# Substitutions in a nanobody against a DUF551 domain

A lone arginine stood out on the target, a DUF551 domain-containing protein from Pseudomonadota. It lay in a strand, in a site otherwise rich in acidic and aromatic side chains. The binder was a 124-residue nanobody.

Target sequence: MSEWQPIDTAPLDGTMVDLWVVAVPRYNAYFEKYFTDGDDQRLTDCIFEDDQWKHWTEIGDHEYDPHHEPIGDCFKPTHWMPLPEPPQ

Starting nanobody: QVQLVESGGGLVQAGDSLRVSCAGSGFPIEYFSLGWFRQAPGKEREFVASISIDGRIRYADSVRGRFTISRDNAESMMYLQMNSLKPEDTAVYYCAASPHFLGLYYKEESFDYWGQGTQVTVSS

Modelled complex:
């Protein structure tokens, strides 16, 4: 039975894991208020690389290739879980 | 008041390049995520490209590799460079602005401010 583990125990060596991320309100100085862009959620197939967490995406500014890109400051990883083992 | 005005549309042939521009007035554009959407006759408006407040860029799959979004905060301008144009790129192109950072995904509902559009027509 898989359990969410605290992010400070996560592998930082590029091992692919699932993350739980919480949405972070971001301040917009022009409107003088915080905006939240998304909900707390599971992100699959994430890695730690270049001193930051990255999520898997097939949509982005990269041409032709699926890739990992930074999660950014709208979300904060709080927990992780190993990927399921492949079938037998 | 946030106002957006597109320009630079026109009639071109397949394979041509065209740059459309979006002028922001009444606000400093660096505090906004900016986007391009397009609408062909009889179709729903679709996402083309965005650049978030913190500089994260996204493209629709149909334009990736051919279109480039950029912004010039000092001049209050956003641009869409469109290369290798195809007849299916024919549409009214709208610029849009959002006070949100857009997170991991874009949604049309996140954009509160819209221009009136500029027509791009690509003949075969």

Numbering is sequential along each chain and follows no antibody scheme. All structures and outcomes here were computed, and none was tested experimentally.

At the start, the nanobody's CDR1 lay against target N28 to F31, CDR2 formed salt bridges with target R26 and E69, and CDR3 reached target F35, D37 and a largely hydrophobic patch around L43. Each variant was made from the working design, the best so far, and compared with it. Substituted positions always belong to the binder.

## I to N at position 53

In CDR2, I53 only grazed target N28. Replacing it was predicted to weaken binding. Asparagine grazed the same residue and gained no hydrogen bond, so the contacts left the loss unexplained.

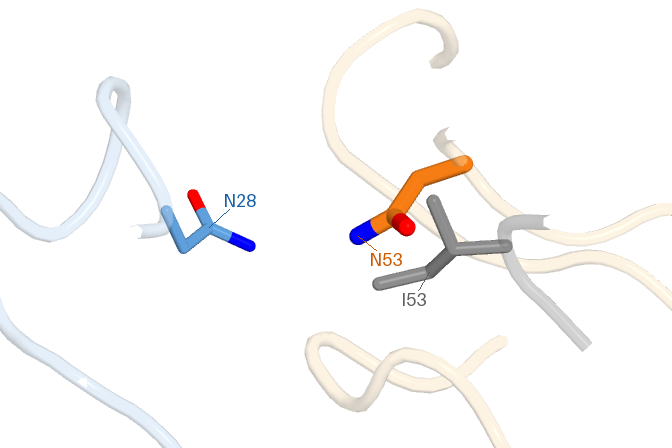
I to N at position 53 near target N28, with the old side chain gray, the new one orange and target residues blue. Throughout, dashed lines are the polar contacts of just the one model drawn; the text goes by what most predictions agree on, which may be fewer bonds.

## P to L at position 99

P99 in CDR3 packed against target F31 and F35, and its backbone hydrogen-bonded to target N28. The prediction for leucine was weaker binding, with no reliable placement of the nanobody. Proline's compact ring may both suit these aromatics and hold the backbone in position.

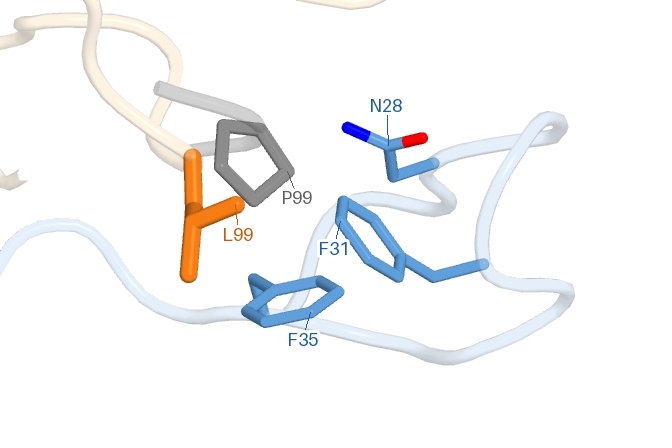
P to L at position 99, with target N28, F31 and F35.

## F to W at position 32 and L to A at position 104

F32 in CDR1 rested on target Y30 and F31, while L104 in CDR3 sat against target L43, H55, I71 and F75. Together the substitutions were predicted to weaken binding greatly, and the complex could not be modelled with confidence. Alanine probably left the hydrophobic patch unfilled, but crowding by tryptophan could also have contributed.

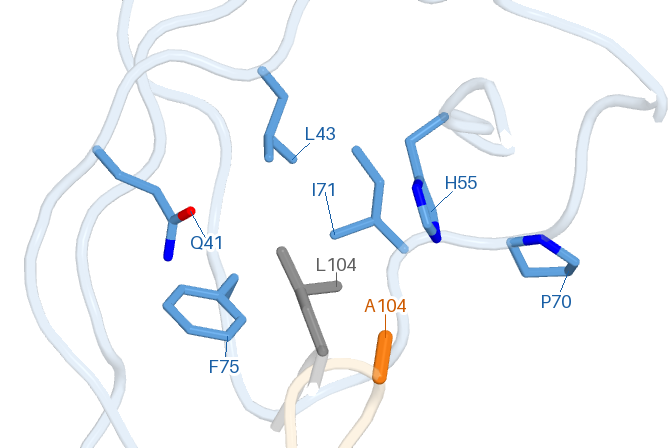
L to A at position 104, with target Q41, L43, H55, P70, I71 and F75.

## D to K at position 54

D54 in CDR2 formed the salt bridge with target R26. Reversing its charge weakened predicted binding. Lysine put a positive charge beside the arginine, and a new salt bridge from binder R58 to target E69 apparently did not compensate. Even on an acidic target, the nearest charge seemed to matter most.

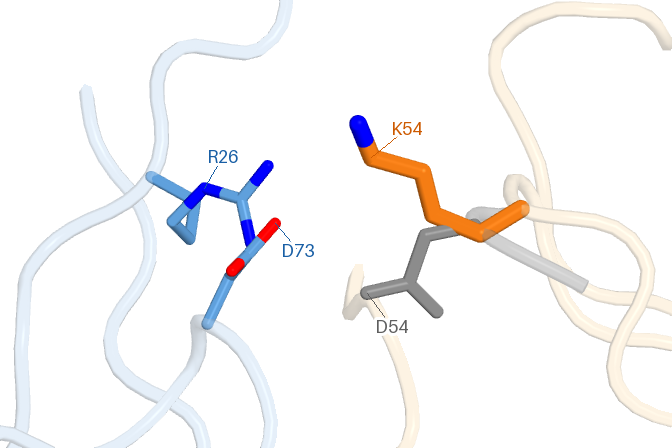
D to K at position 54, with target R26 and D73.

## F to L at position 101

F101 in CDR3 packed against target R26 and C74, with a backbone hydrogen bond to target D37. Binding was predicted to weaken with leucine. It kept those contacts and also packed against D37, but binder D54 lost its salt bridge. A flat aromatic ring may hold R26 in place for that pairing better than a branched side chain does.

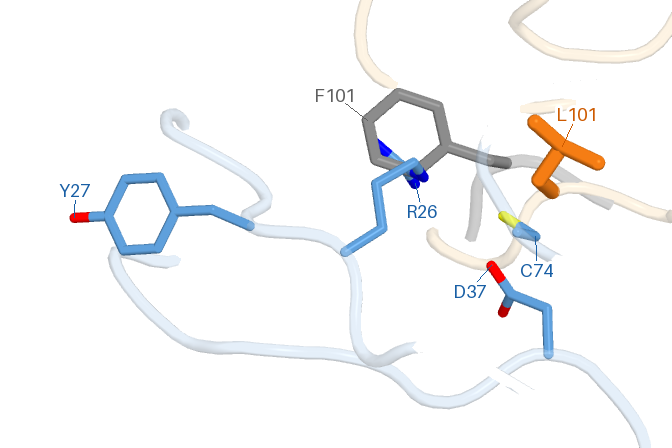
F to L at position 101, with target R26, Y27, D37 and C74.

## H to R at position 100 and L to I at position 102

Within CDR3, H100 packed against target F35 and D37 and hydrogen-bonded to the latter, which L102 just brushed. The pair was predicted to strengthen binding and became the working design.

R100 lay against target F35 and T36, and I102 lightly touched target D37 and C74. Binder F101 lost its backbone hydrogen bond to D37. Elsewhere, binder F47 packed against target I59, binder R56 hydrogen-bonded to the backbone of target I71, and binder R58 paired with target E69. The gain may have come from this wider resettling, and neither substitution could be credited alone.

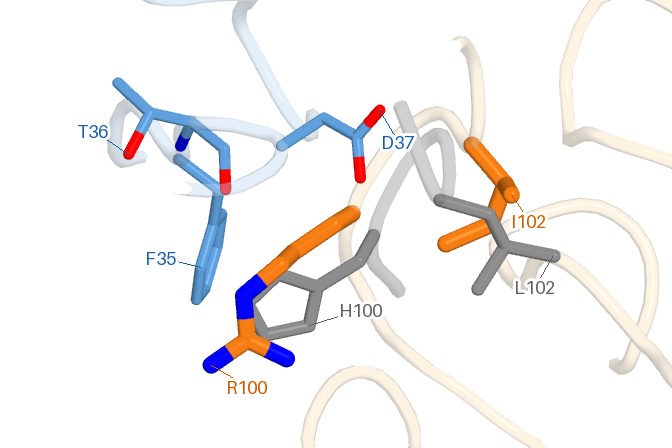
H to R at position 100 and L to I at position 102, with target F35, T36 and D37.

## F to L at position 27 and F to I at position 32

In CDR1, F27 skimmed target Y30, while F32 packed against target Y30 and F31. Predicted binding stayed about the same, and the variant was not kept. L27 now packed against both target rings, whereas I32 only skimmed F31. One position may have made up for the other, although a few contacts elsewhere lapsed, including binder Y31 against target A29.

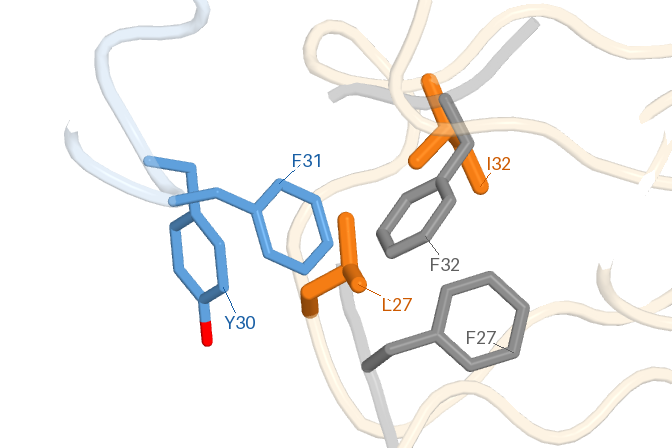
F to I at position 32 and F to L at position 27, with target Y30 and F31.

## G to Q at position 26 and I to L at position 102

G26 in CDR1 made slight contact with target Y30, as I102 did with target D37 and C74. This combination was predicted to weaken binding. Q26 found no lasting partner, and L102 brushed only D37. Binder Y113 gained packing against target F31, but binder R56 lost its hydrogen bond to target I71 and contacts with target E58 and I59 thinned. Either substitution might have shifted the fit.

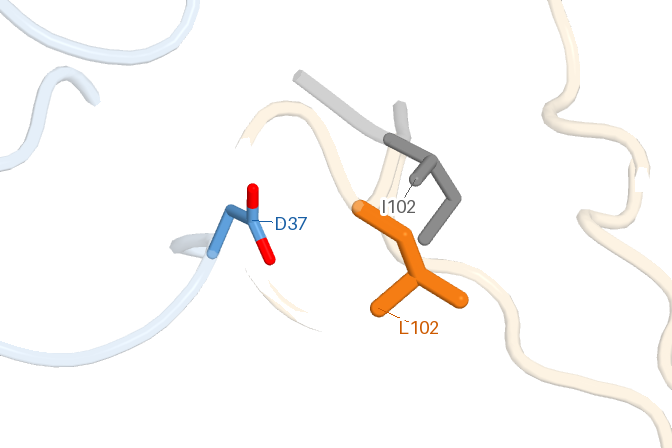
I to L at position 102, with target D37.

## D to N at position 54 and F to L at position 101

Both original residues engaged target R26, D54 through charge and F101 through packing. A large loss of binding was predicted, and no trustworthy pose emerged. Neutral asparagine cannot form a salt bridge, and leucine had already fared poorly alone, so R26 probably lost both of its supports.

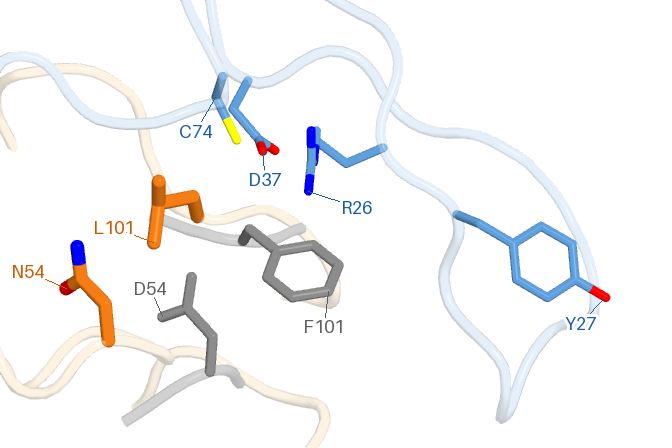
F to L at position 101 and D to N at position 54, with target R26, Y27, D37 and C74.

## F to Y at position 27

F27 had only a glancing contact with target Y30. Adding a hydroxyl made little difference to predicted binding, and phenylalanine stayed. Tyrosine packed against Y30, but binder D61 lost contacts with target E58 and I59, perhaps cancelling any benefit.

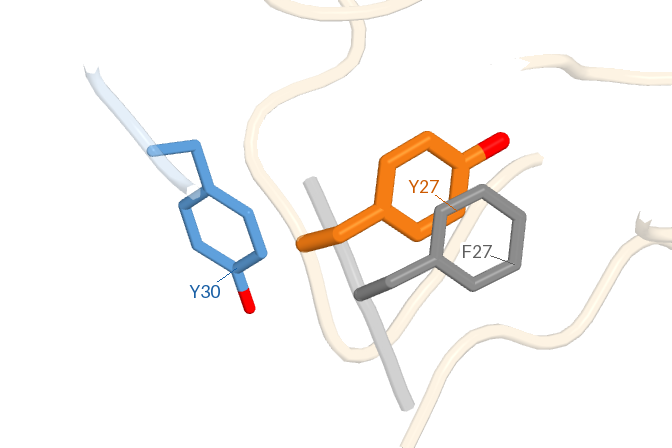
F to Y at position 27, with target Y30.

## F to I at position 101 and Y to Q at position 106

F101 lay against target R26, and Y106, also in CDR3, against target I59. Removing both rings was predicted to weaken binding sharply and left the pose uncertain. Isoleucine lacks a flat face for the arginine, and glutamine offers less nonpolar surface to I59. Either could explain the result.

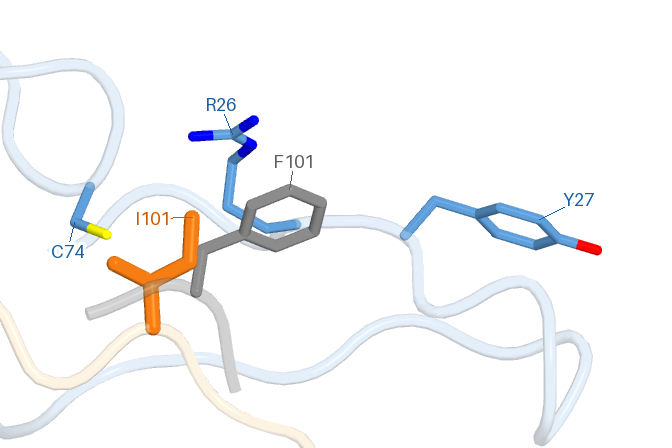
F to I at position 101, with target R26, Y27 and C74.

## I to P at position 102 and Y to D at position 113

These CDR3 residues made only light contacts, I102 with target D37 and C74, and Y113 with target F31. The variant was predicted to bind far more weakly, with no dependable pose. Such small contacts hardly explained the loss. Proline may have distorted the loop, or aspartate may have unsettled its base.

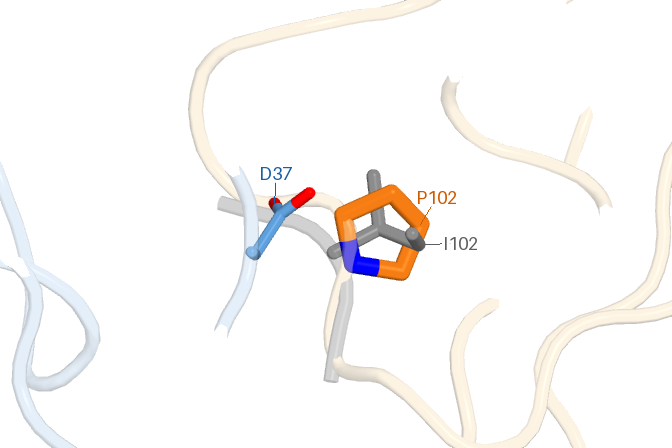
I to P at position 102, with target D37.

## Y to F at position 59

Binder Y59 in CDR2 just reached target I59. Predicted binding was essentially unchanged without the hydroxyl, so tyrosine was retained. F59 formed a backbone-to-backbone hydrogen bond with target G60, while binder A60 and D61 lost their contacts with target I59. The exchange appeared roughly even.

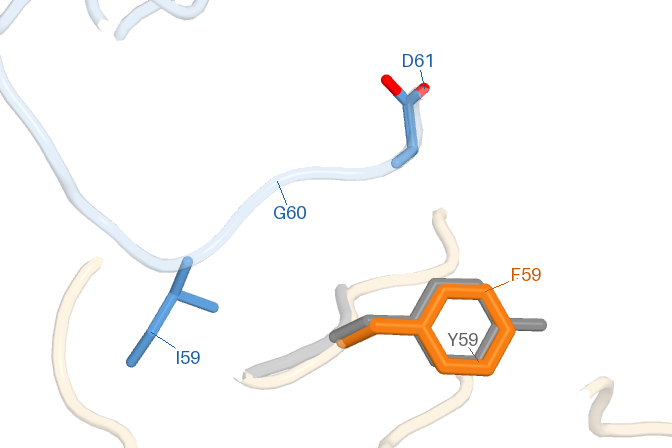
Y to F at position 59, with target I59, G60 and D61.

## G to D at position 103

G103 in CDR3 hydrogen-bonded through its backbone to target D37. Aspartate was predicted to strengthen binding and joined the working design.

D103 kept that bond, packed against target G72 and C74, and hydrogen-bonded to the backbone of target D73 and C74. Backbone NH groups can cradle a carboxylate, which probably explains why an acid suited this spot despite nearby target acids. Binder R58 and Y59 also gained contacts around target G60, while binder A60 and D61 let go of target I59.

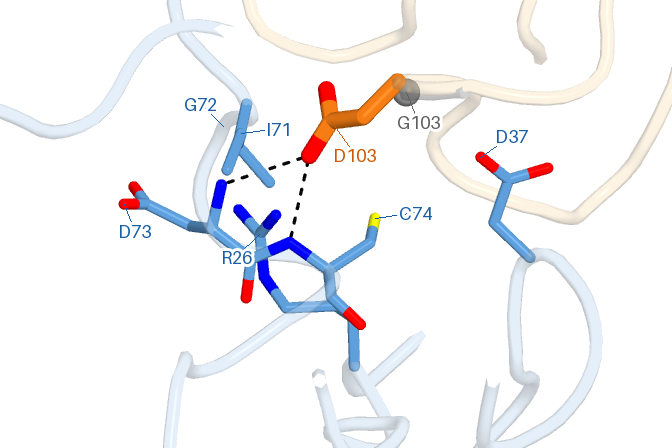
G to D at position 103, with target R26, D37, I71, G72, D73 and C74.

## F to Y at position 101

F101 still packed against target R26. Tyrosine left predicted binding about level and was not adopted. It packed against R26 too, which, alongside the leucine result, suggested that the ring mattered and the hydroxyl added little.

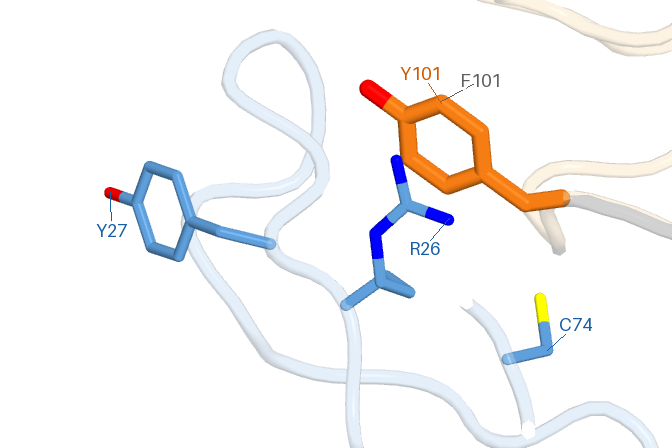
F to Y at position 101, with target R26, Y27 and C74.

## G to K at position 26 and I to E at position 53

Binder G26 and I53 lightly touched target Y30 and N28, respectively. Introducing the two charges was predicted to weaken binding severely. Neither new side chain held a target contact, and binder D54 lost its salt bridge with target R26, although binder I102 and Y113 gained some packing. Glutamate may have disturbed neighboring D54, but lysine's share was not isolated.

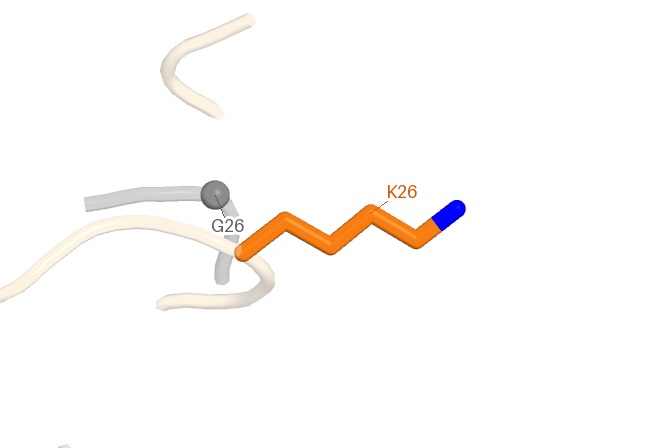
G to K at position 26, with no target residue close enough to be drawn.

## R to G at position 58 and S to G at position 110

R58 in CDR2 packed against target I59 and G60 and formed a salt bridge with target E69. S110 in CDR3 had no persistent contact. The two glycines were predicted to strengthen binding and were carried forward.

G58 only brushed I59 and G60, and G110 remained without a partner. Binder R100 gained a salt bridge with target D37 while leaving target F35, and binder R64 hydrogen-bonded to the backbone of target E58. Binder Y105 lost contacts with target G38 and Q41. Less bulk or more flexibility may have let the loops reseat, though the two effects could not be separated.

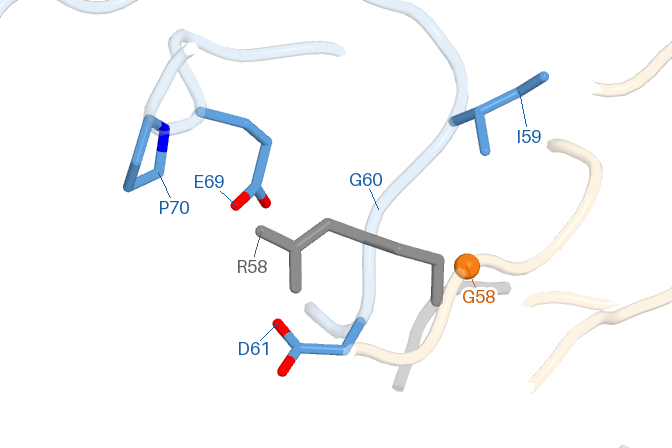
R to G at position 58, with target I59, G60, D61, E69 and P70.

## The final design

That variant was the best overall, with a confidently modelled interface and far stronger predicted binding than the start. It carried G58, R100, I102, D103 and G110.

Final nanobody: QVQLVESGGGLVQAGDSLRVSCAGSGFPIEYFSLGWFRQAPGKEREFVASISIDGRIGYADSVRGRFTISRDNAESMMYLQMNSLKPEDTAVYYCAASPRFIDLYYKEEGFDYWGQGTQVTVSS

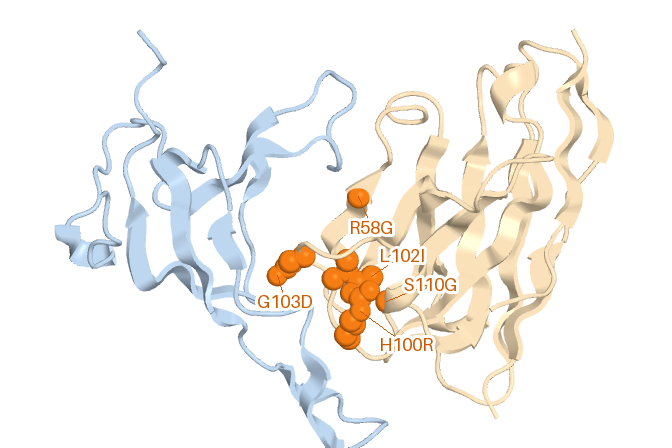
The final complex, with the target pale blue, the binder pale orange and side chains that differ from the start as orange spheres.

## What this target wants

The predictions favored meeting target R26 with an acid at binder position 54 and an aromatic ring, F or Y, at 101. They favored aspartate at 103 for the backbone of target D73 and C74, the only gain traced to a single substitution. Target D37 was held by binder R100 and the backbone of binder residues 103 to 105.

Nonpolar packing completed the modelled interface: binder P99 against target F31 and F35, binder L104 against target L43, H55 and F75, and binder F47 and Y106 against target I59. The evidence for needing L104 and Y106 came only from paired substitutions. In CDR1, binder P28, Y31 and F32 covered target Y30, with some latitude at 27 and 32. Binder R56 and R64 bonded to target backbone, whereas the salt bridge from position 58 appeared dispensable.

The predictions argued against a positive charge at 54, an aliphatic side chain at 101, leucine at 99 and polar replacements for I53. Pairs that replaced G26 or put proline at 102 also fared poorly, so even lightly touching positions called for caution.